Scientist: We start with an antibody Fv against a GntR-family regulatory protein from Streptomyces.

The target sequence is: MVWRAYLVQVIEFAPDRPRWRQVADVIRQRIADGTYQPGTRVPSVVEMLEEFGIATTTGQKVHRGLRSEGLIYTESGMGSFVSRNAAEILKAAARSSDGS

The starting design is: VH: QVQLVQSGAEVKKPGASVKVSCKASGYTFTSDESNWVRQAPGQGLEWMGWIDTDDGDTNYAQKVQGRVTMTADTSTSTAYMDLRSLRSDDTAVYYCAREVVGRGVKYGGGFTVWGQGTTVTVSS VL: DIVMTQTPLSLSVTPGQPASISCKSSQSLVQDEDTGLLYWYLQKPGQPPQLLIYEVSNRFSGVPDRFSGSGSGTDFTLKISRVEAEDVGIYYCMQLLETPPTFGQGTKVEIK

Backbone model:
């Protein structure tokens, strides 16, 4: 039997970057690695408050940022979901960064 | 220990502009967003928008879109709300508000810190 | 926008008696769990609003335990088990689930 210590993954926020952007980066990575599949729900504002220790308005800003990138869409009263073309959007972004 | 202090009362004529300030003090900081909420005499509370005091990003309520500009000065921890083309129905008390985050509040306690309010009277 | 509807809009209460205020949202404030982003404020005469209850049922620091919040989905309730003179004012519910944040119309509580 294997038992692990409870590991609470709390981001150590960098003090020189906005918290909402750092949380958005985590969500984007989870979309990229398939943790959140197209058409499935991304964390709600409440879930982001609990996981990341951010204010509600910060969580709303995370969703707005991801939505403006086209990575998620929001259905009023149902939540926010991974866009069907999220993988294509992320591949395009990765090709842009390859020249670094 | 966070305190929000607003600028003083204003009397304006229709068509003028008003700029209200909200200075945050205290070391235990709130979220980056400074919210603005107004209350007309005898009326309820109406959210007007927020300004992210770190990066200057904004989000405005539809009813005031195009007439409001929110700005921030991070060096003084001060947020500003500029409302243009004033009408008599803009007569209200204007509040700034922020959420407290950190230990002792399990993340996101709503608008927990409010400024004292700034009365803006628009009359001819 | 999520419309928040409070009832009653006015409430006259004998001191020491209970009071109950209803808040209904035009859409569910709960996405996965029973916890919603629903808040209650008291605005005493001449003061800014002050937070009473956060996330449906949690009393804010310093709020007496005669105040309690409950509800889920679209229906939420604030209860005051024994109304005292200092509880006079206007009570607002607010949602923070979606932008714009929206408030109920307010419930004026008076002592009769």
């Amino acid at each position: 039997m294997v038992w692990r210590a409870y590991l609470v993954q709390v981001i150590e926020f960098a003090p020189d970057r906005p918290r909402w952007r750092q949380v958005a980066d985590v969500i984007r990575q989870r979309i990229a690695d398939g943790t959140y599949q197209p058409g499935t729900r991304v964390p709600s504002v409440v879930e982001m408050l609990e996981e990341f220790g951010i204010a509600t308005t910060t969580g709303q800003k995370v969703h707005r940022g991801l939505r403006s990138e086209g990575l998620i869409y929001t259905e009023s009263g149902m939540g926010s979901f991974v866009s069907r073309n999220a993988a294509e959007i992320l591949k395009a972004a990765a090709r842009s960064s390859d020249g670094s | 220990q966070v305190q929000l202090v607003q600028s003083g009362a204003e009397v304006k004529k229709p068509g003028a502009s008003v700029k209200v300030s909200c200075k945050a003090s205290g070391y235990t900081f709130t979220s980056d967003e400074s919210n603005w909420v107004r209350q007309a005499p005898g009326q309820g509370l109406e959210w007007m928008g927020w300004i992210d005091t770190d990066d200057g990003d904004t989000n405005y309520a539809q009813k005031v879109q195009g007439r409001v500009t929110m700005t921030a000065d991070t060096s003084t921890s001060t947020a500003y709300m500029d409302l243009r083309s004033l009408r008599s129905d803009d007569t209200a008390v204007y509040y700034c508000a922020r959420e407290v985050v950190g230990r002792g509040v399990k993340y996101g306690g709503g608008f927990t810190v409010w400024g004292q309010g700034t009365t803006v009277t628009v009359s001819s | 926008d999520i419309v928040m509807t409070q009832t009653p809009l006015s409430l006259s209460v004998t001191p020491g008696q209970p009071a109950s205020i209803s808040c209904k949202s035009s859409q569910s404030l709960v996405q996965d769990e029973d916890t919603g982003l629903l808040y209650w404020y008291l605005q005493k005469p001449g003061q800014p609003p002050q937070l009473l209850i956060y996330e449906v049922s949690n009393r804010f620091s310093g709020v007496p335990d005669r105040f309690s919040g409950s509800g889920s989905g679209t229906d939420f309730t604030l209860k005051i088990s024994r109304v005292e003179a200092e509880d006079v004012g206007i009570y607002y519910c607010m949602q923070l689930l979606e932008t714009p944040p929206t408030f109920g119309q307010g419930t004026k509580v008076e002592i009769k």

How does it sit?

Colleague: Every structure and outcome here is computed, and none is measured. Numbering runs sequentially along each chain, and I call binder residues heavy or light. Heavy Glu33 and Glu99 hydrogen-bond to the target's threonine stretch, Thr56 to Thr58. In CDR-H2, heavy Asp52 and Asp57 form salt bridges with target Lys61 and Arg64, and heavy Trp50 rests against both. Light Leu37 covers target Val45, Val46 and Thr56, while light Leu96 meets Thr56 and Gln60.

Scientist: Does light p.Asp32Ser weaken the interaction with the target?

Colleague: No, the predicted interaction is essentially unaffected. The CDR-L1 aspartate lies near target Glu47, a like charge. Serine removes that pairing but finds no lasting contact, so the repulsion apparently costs little. The starting design remains the working design.

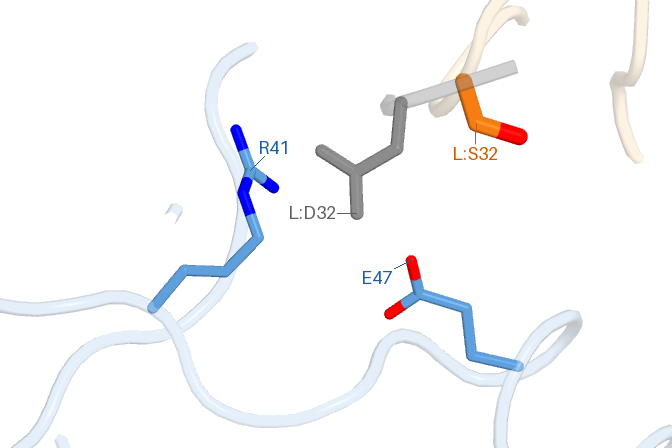
Light p.Asp32Ser is shown near target Arg41 and Glu47, with the old side chain gray, the new one orange and target residues blue. These views use one predicted model apiece and draw its polar contacts as dashes; the text follows the consensus of the predictions, so the two can differ.

Scientist: Does the heavy p.Glu99Asn variant weaken or strengthen the association?

Colleague: It is predicted to do neither, so the glutamate stays. This CDR-H3 residue packs against target Ala55 and Thr56 and hydrogen-bonds to Thr56 and Thr57, whereas the shorter asparagine only grazes them. The pose shifts, giving up contacts with target Arg64 and gaining others with Arg19, which may compensate.

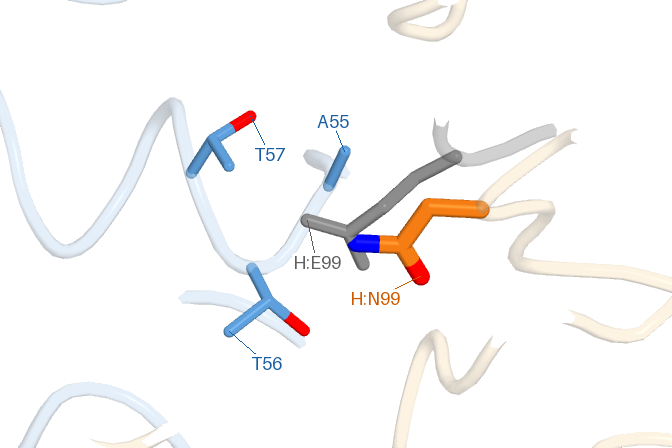
Heavy p.Glu99Asn is shown with target Ala55, Thr56 and Thr57.

Scientist: Is the interaction likely to be reinforced by heavy p.Gly108Ala?

Colleague: No, it is likely left as is. Glycine and alanine alike just brush target Leu49 from CDR-H3. The extra methyl group fits but adds no real packing, and it is not kept.

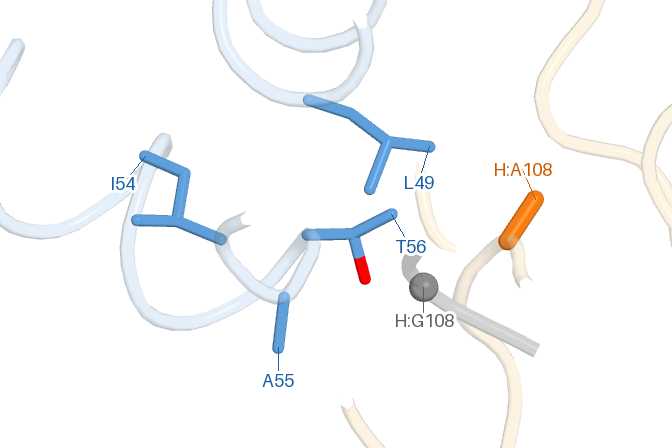
Heavy p.Gly108Ala is shown with target Leu49, Ile54, Ala55 and Thr56.

Scientist: Does heavy p.Glu99Asp loosen the complex?

Colleague: No, predicted binding is about the same. The shorter acid holds on to target Ala55 and Thr56 but loses the hydrogen bonds to Thr57. The pose again shifts, trading Arg64 contacts for new ones with target Arg19, Gly53 and Val45. The working design is unchanged.

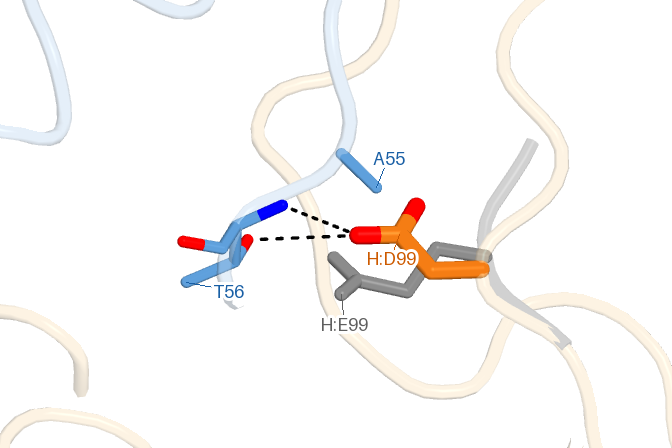
Heavy p.Glu99Asp is shown with target Ala55 and Thr56, the old binder laid onto the new pose.

Scientist: Does heavy p.Glu99Tyr weaken or strengthen the association?

Colleague: It weakens it in the prediction and is set aside. No reliable pose emerges, so I cannot describe new contacts. Since both smaller polar residues are tolerated, the ring may be too bulky for the space beside the target's threonines.

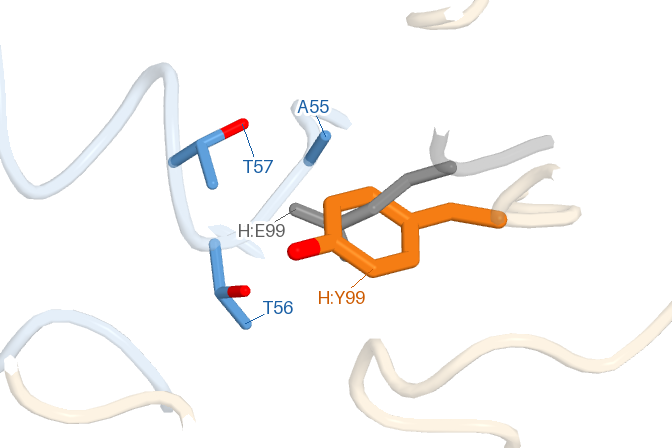
Heavy p.Glu99Tyr is shown with target Ala55, Thr56 and Thr57.

Scientist: Is heavy p.Gly108Ser likely to reinforce the interaction?

Colleague: No, it is expected to stay much as it is. Serine loses the faint touch on target Leu49. Elsewhere, light Asp32 gains packing against target Arg41, while contacts with Arg64 and Ser76 go. Neither small replacement gains anything here, and glycine stays.

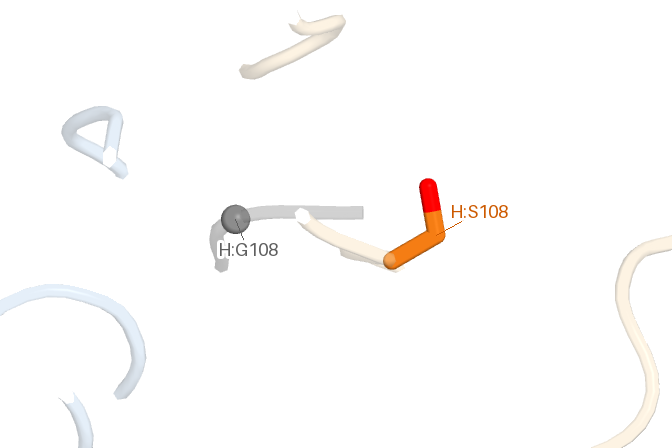
Heavy p.Gly108Ser is shown with the old binder laid onto the new pose and no target residue near enough to draw.

Scientist: Does light p.Pro101Tyr weaken the interaction?

Colleague: No, the predicted interaction tightens. The CDR-L3 proline has no consistent contact, but tyrosine reaches target Thr57 and Gln60, packing against both and hydrogen-bonding to Gln60. Its ring and hydroxyl seem to fill an unused polar patch. Light Thr35 and Glu55 also meet target Val46, while contacts with Arg64, Ser76 and Val45 drop away. This becomes the working design.

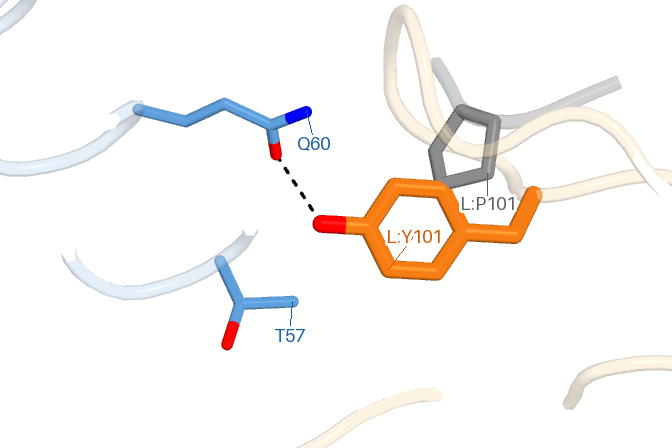
Light p.Pro101Tyr is shown with target Thr57 and Gln60.

Scientist: Does the light p.Glu33Pro variant weaken or strengthen the association?

Colleague: It strengthens the modelled association and is carried forward. The CDR-L1 glutamate has no stable partner, whereas proline lies against target Arg41 and Glu47. Proline may also steady the loop, and it removes a negative charge from the neighborhood of Glu47.

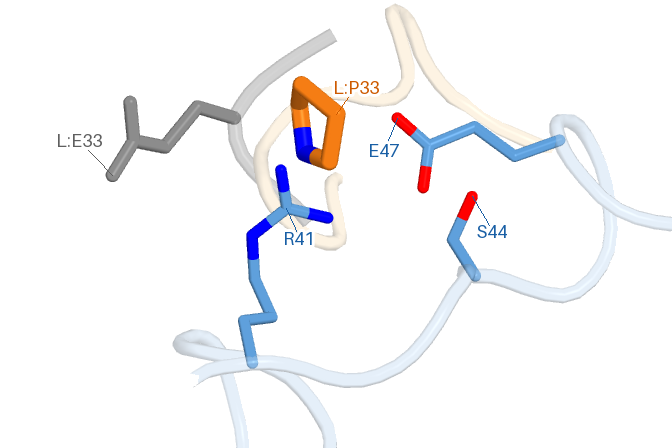
Light p.Glu33Pro is shown with target Arg41, Ser44 and Glu47.

Scientist: Is the interaction likely to be reinforced by light p.Tyr101Ile?

Colleague: No, it is likely undermined, and badly. Isoleucine hardly reaches target Thr57 and loses both the packing and the hydrogen bond at Gln60. Heavy Asp54 also loses its bond to the backbone of target Arg19. Added packing by light Leu37 on the target's valines does not make up for this, so tyrosine stays.

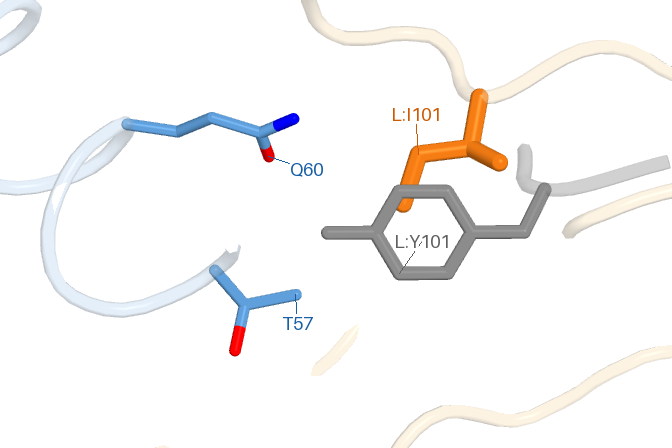
Light p.Tyr101Ile is shown with target Thr57 and Gln60.

Scientist: Does light p.Tyr101Val weaken the interaction?

Colleague: Yes, the predicted loss is large, and the variant is dropped. Valine keeps no regular contact with the target. Together with proline and isoleucine, it suggests that a nonpolar side chain is not enough. The site seems to need tyrosine's reach, its hydroxyl or both.

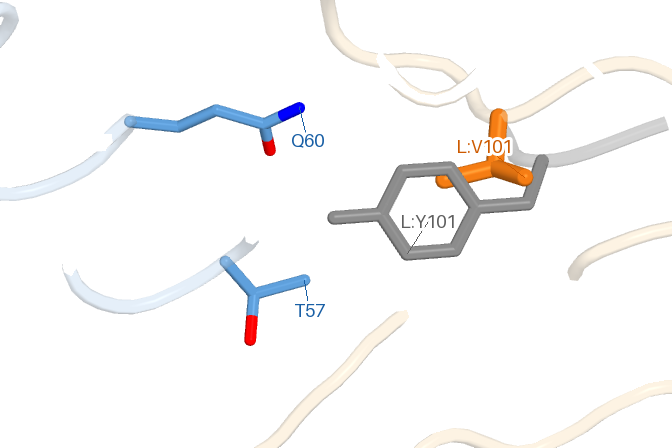
Light p.Tyr101Val is shown with target Thr57 and Gln60.

Scientist: Which way does heavy p.Gly109Tyr move the association?

Colleague: It weakens it sharply in the prediction. This CDR-H3 glycine skims target Leu49 and Thr56, and with tyrosine the complex has no dependable pose. There may be no room for a ring, or the loop may need glycine's flexibility. Glycine is retained.

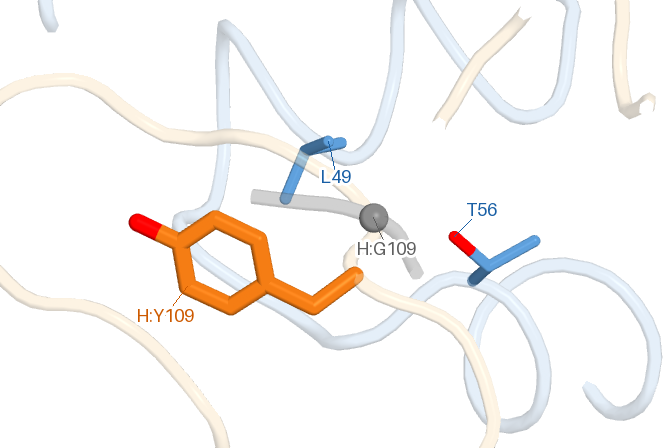
Heavy p.Gly109Tyr is shown with target Leu49 and Thr56.

Scientist: Is heavy p.Asp52Asn likely to reinforce the interaction?

Colleague: No, it is expected to undermine it severely. The aspartate forms a salt bridge with target Lys61, and asparagine leaves the pose uncertain. The two are nearly the same size, which points to the charge as what matters. Aspartate stays.

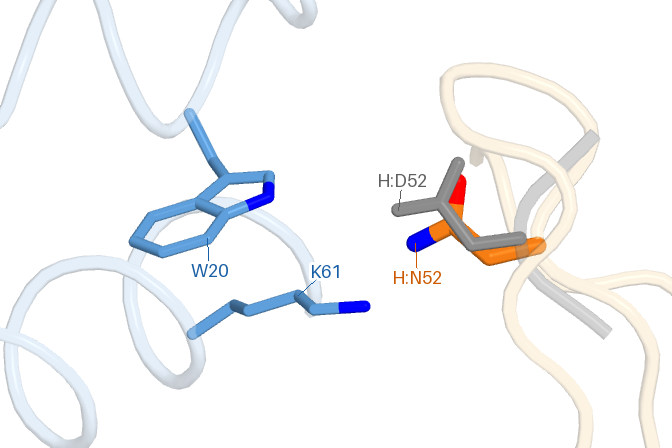
Heavy p.Asp52Asn is shown with target Trp20 and Lys61.

Scientist: Does heavy p.Asp32Ser weaken the interaction?

Colleague: No, it is predicted to tighten, and serine joins the working design. In CDR-H1, the aspartate only grazes target Arg19, and serine only grazes Ala55, so direct contacts do not explain it. The gains lie elsewhere: heavy Val101 packs against target Leu49, light Leu37 against Val45, and light Asp32 hydrogen-bonds to Ser44. Perhaps the smaller, neutral residue lets the binder settle closer.

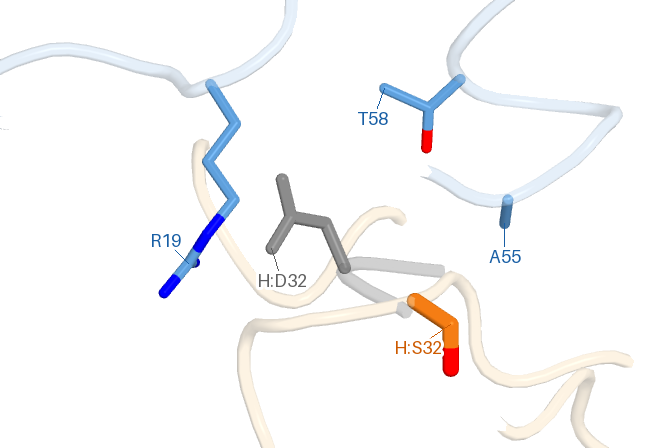
Heavy p.Asp32Ser is shown with target Arg19, Ala55 and Thr58.

Scientist: Does the light p.Asp32Tyr variant weaken or strengthen the association?

Colleague: Neither, by the prediction. Tyrosine gives up the aspartate's bond to target Ser44 and its unfavorable closeness to Glu47. It packs instead against Arg41 and Met78, with a backbone hydrogen bond to Gly77. Light Pro33 gains contact with target Glu47, but light Val30 and Gln31 lose packing. It looks like an even exchange, and aspartate remains.

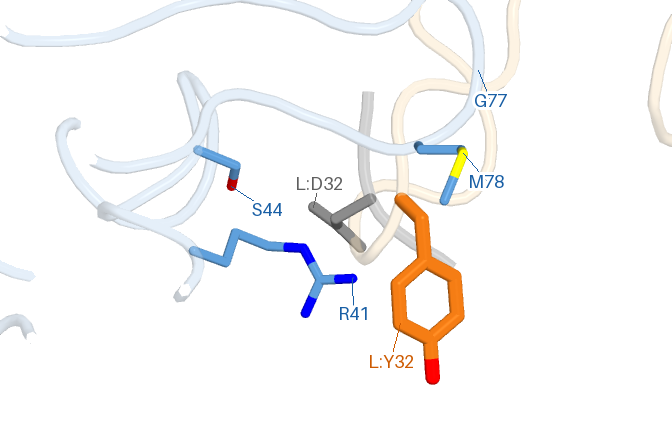
Light p.Asp32Tyr is shown with target Arg41, Ser44, Gly77 and Met78.

Scientist: Is the interaction likely to be reinforced by light p.Leu97Met?

Colleague: No, it is likely left as is. This CDR-L3 position bonds to target Gln60 through its backbone, which methionine does equally well. Light Gln31 loses its packing against target Ser44, at no evident cost. Leucine stays.

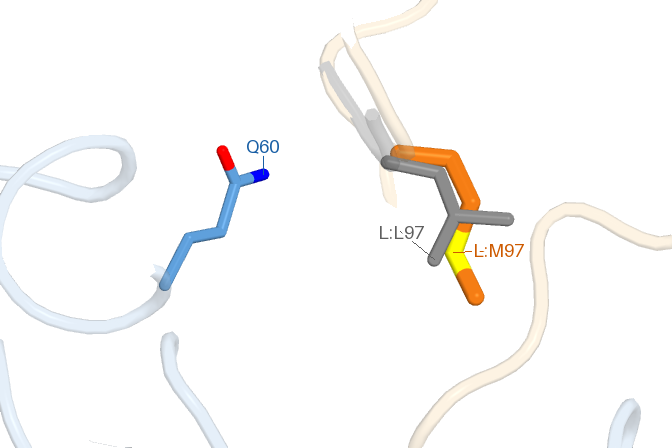
Light p.Leu97Met is shown with target Gln60.

Scientist: Does light p.Gln31Glu weaken the interaction?

Colleague: No, the modelled interaction tightens, and the replacement is kept. Like glutamine, glutamate packs against target Ser44 and Val45 and hydrogen-bonds to the Val45 backbone. Its own backbone now bonds to target Arg41, and light Asp32 gains packing against Val46. No salt bridge appears. A carboxylate may simply be a better acceptor for the exposed backbone at the start of that target helix.

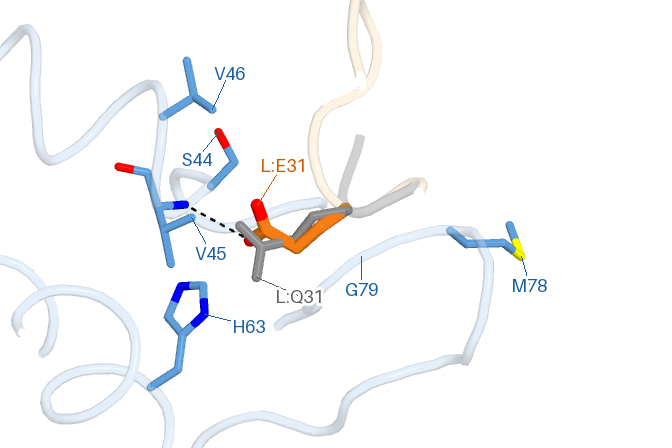
Light p.Gln31Glu is shown with target Ser44, Val45, Val46, His63, Met78 and Gly79.

Scientist: In the present working design, does heavy p.Glu99Tyr weaken or strengthen the association?

Colleague: It greatly weakens the predicted association, so glutamate stays. Tyrosine packs against target Leu49, Ile54 and Ala55 but loses the hydrogen bonds to Thr56 and Thr57. The pose shifts, and despite new contacts with target Arg19 and Arg41, heavy Trp50 and Asp57 stop packing against Lys61 and heavy Thr30 loses a bond to Arg19. The ring seems to push the binder out of place.

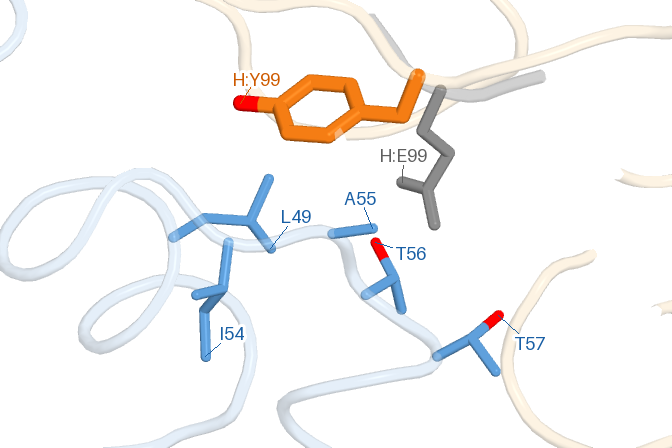
Heavy p.Glu99Tyr is shown with target Leu49, Ile54, Ala55, Thr56 and Thr57.

Scientist: Which design comes out best overall?

Colleague: The one with heavy p.Asp32Ser and light p.Gln31Glu + p.Glu33Pro + p.Pro101Tyr. Its interface is modelled with confidence, and it is predicted to bind far better than the starting design.

Its sequence is: VH: QVQLVQSGAEVKKPGASVKVSCKASGYTFTSSESNWVRQAPGQGLEWMGWIDTDDGDTNYAQKVQGRVTMTADTSTSTAYMDLRSLRSDDTAVYYCAREVVGRGVKYGGGFTVWGQGTTVTVSS VL: DIVMTQTPLSLSVTPGQPASISCKSSQSLVEDPDTGLLYWYLQKPGQPPQLLIYEVSNRFSGVPDRFSGSGSGTDFTLKISRVEAEDVGIYYCMQLLETPYTFGQGTKVEIK

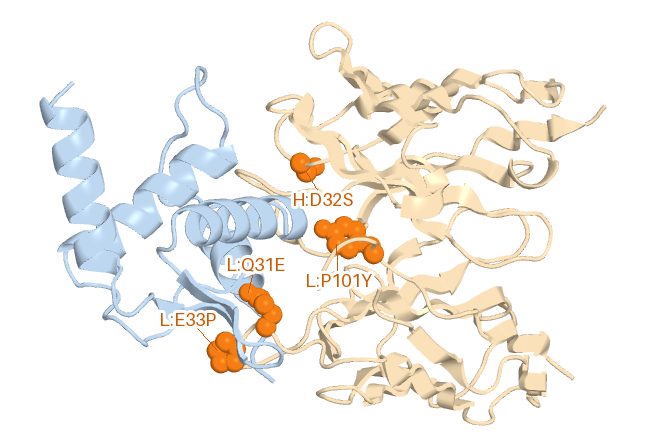
The whole final complex is shown with the target pale blue, the binder pale orange and side chains that differ from the start as orange spheres.

Scientist: What does this target want from a binder?

Colleague: The predictions favor acidic CDR-H2 residues facing target Arg19, Lys61 and Arg64, notably heavy Asp52 against Lys61. The target's threonine stretch suits polar partners, with glutamate at heavy 33 and glutamate, aspartate or asparagine at heavy 99. Tyrosine at light 101 spans target Thr57 and Gln60, while heavy Val101 and light Leu37 supply nonpolar packing around Leu49 and Val45. Along target Arg41 to Val45, the predictions favor glutamate at light 31 and proline at light 33. They also prefer serine to aspartate at heavy 32.

Light 32, light 97 and heavy 108 tolerate the replacements tried without gain. The predictions argue against tyrosine at heavy 99 or 109, a short nonpolar residue at light 101, and removing the charge at heavy 52.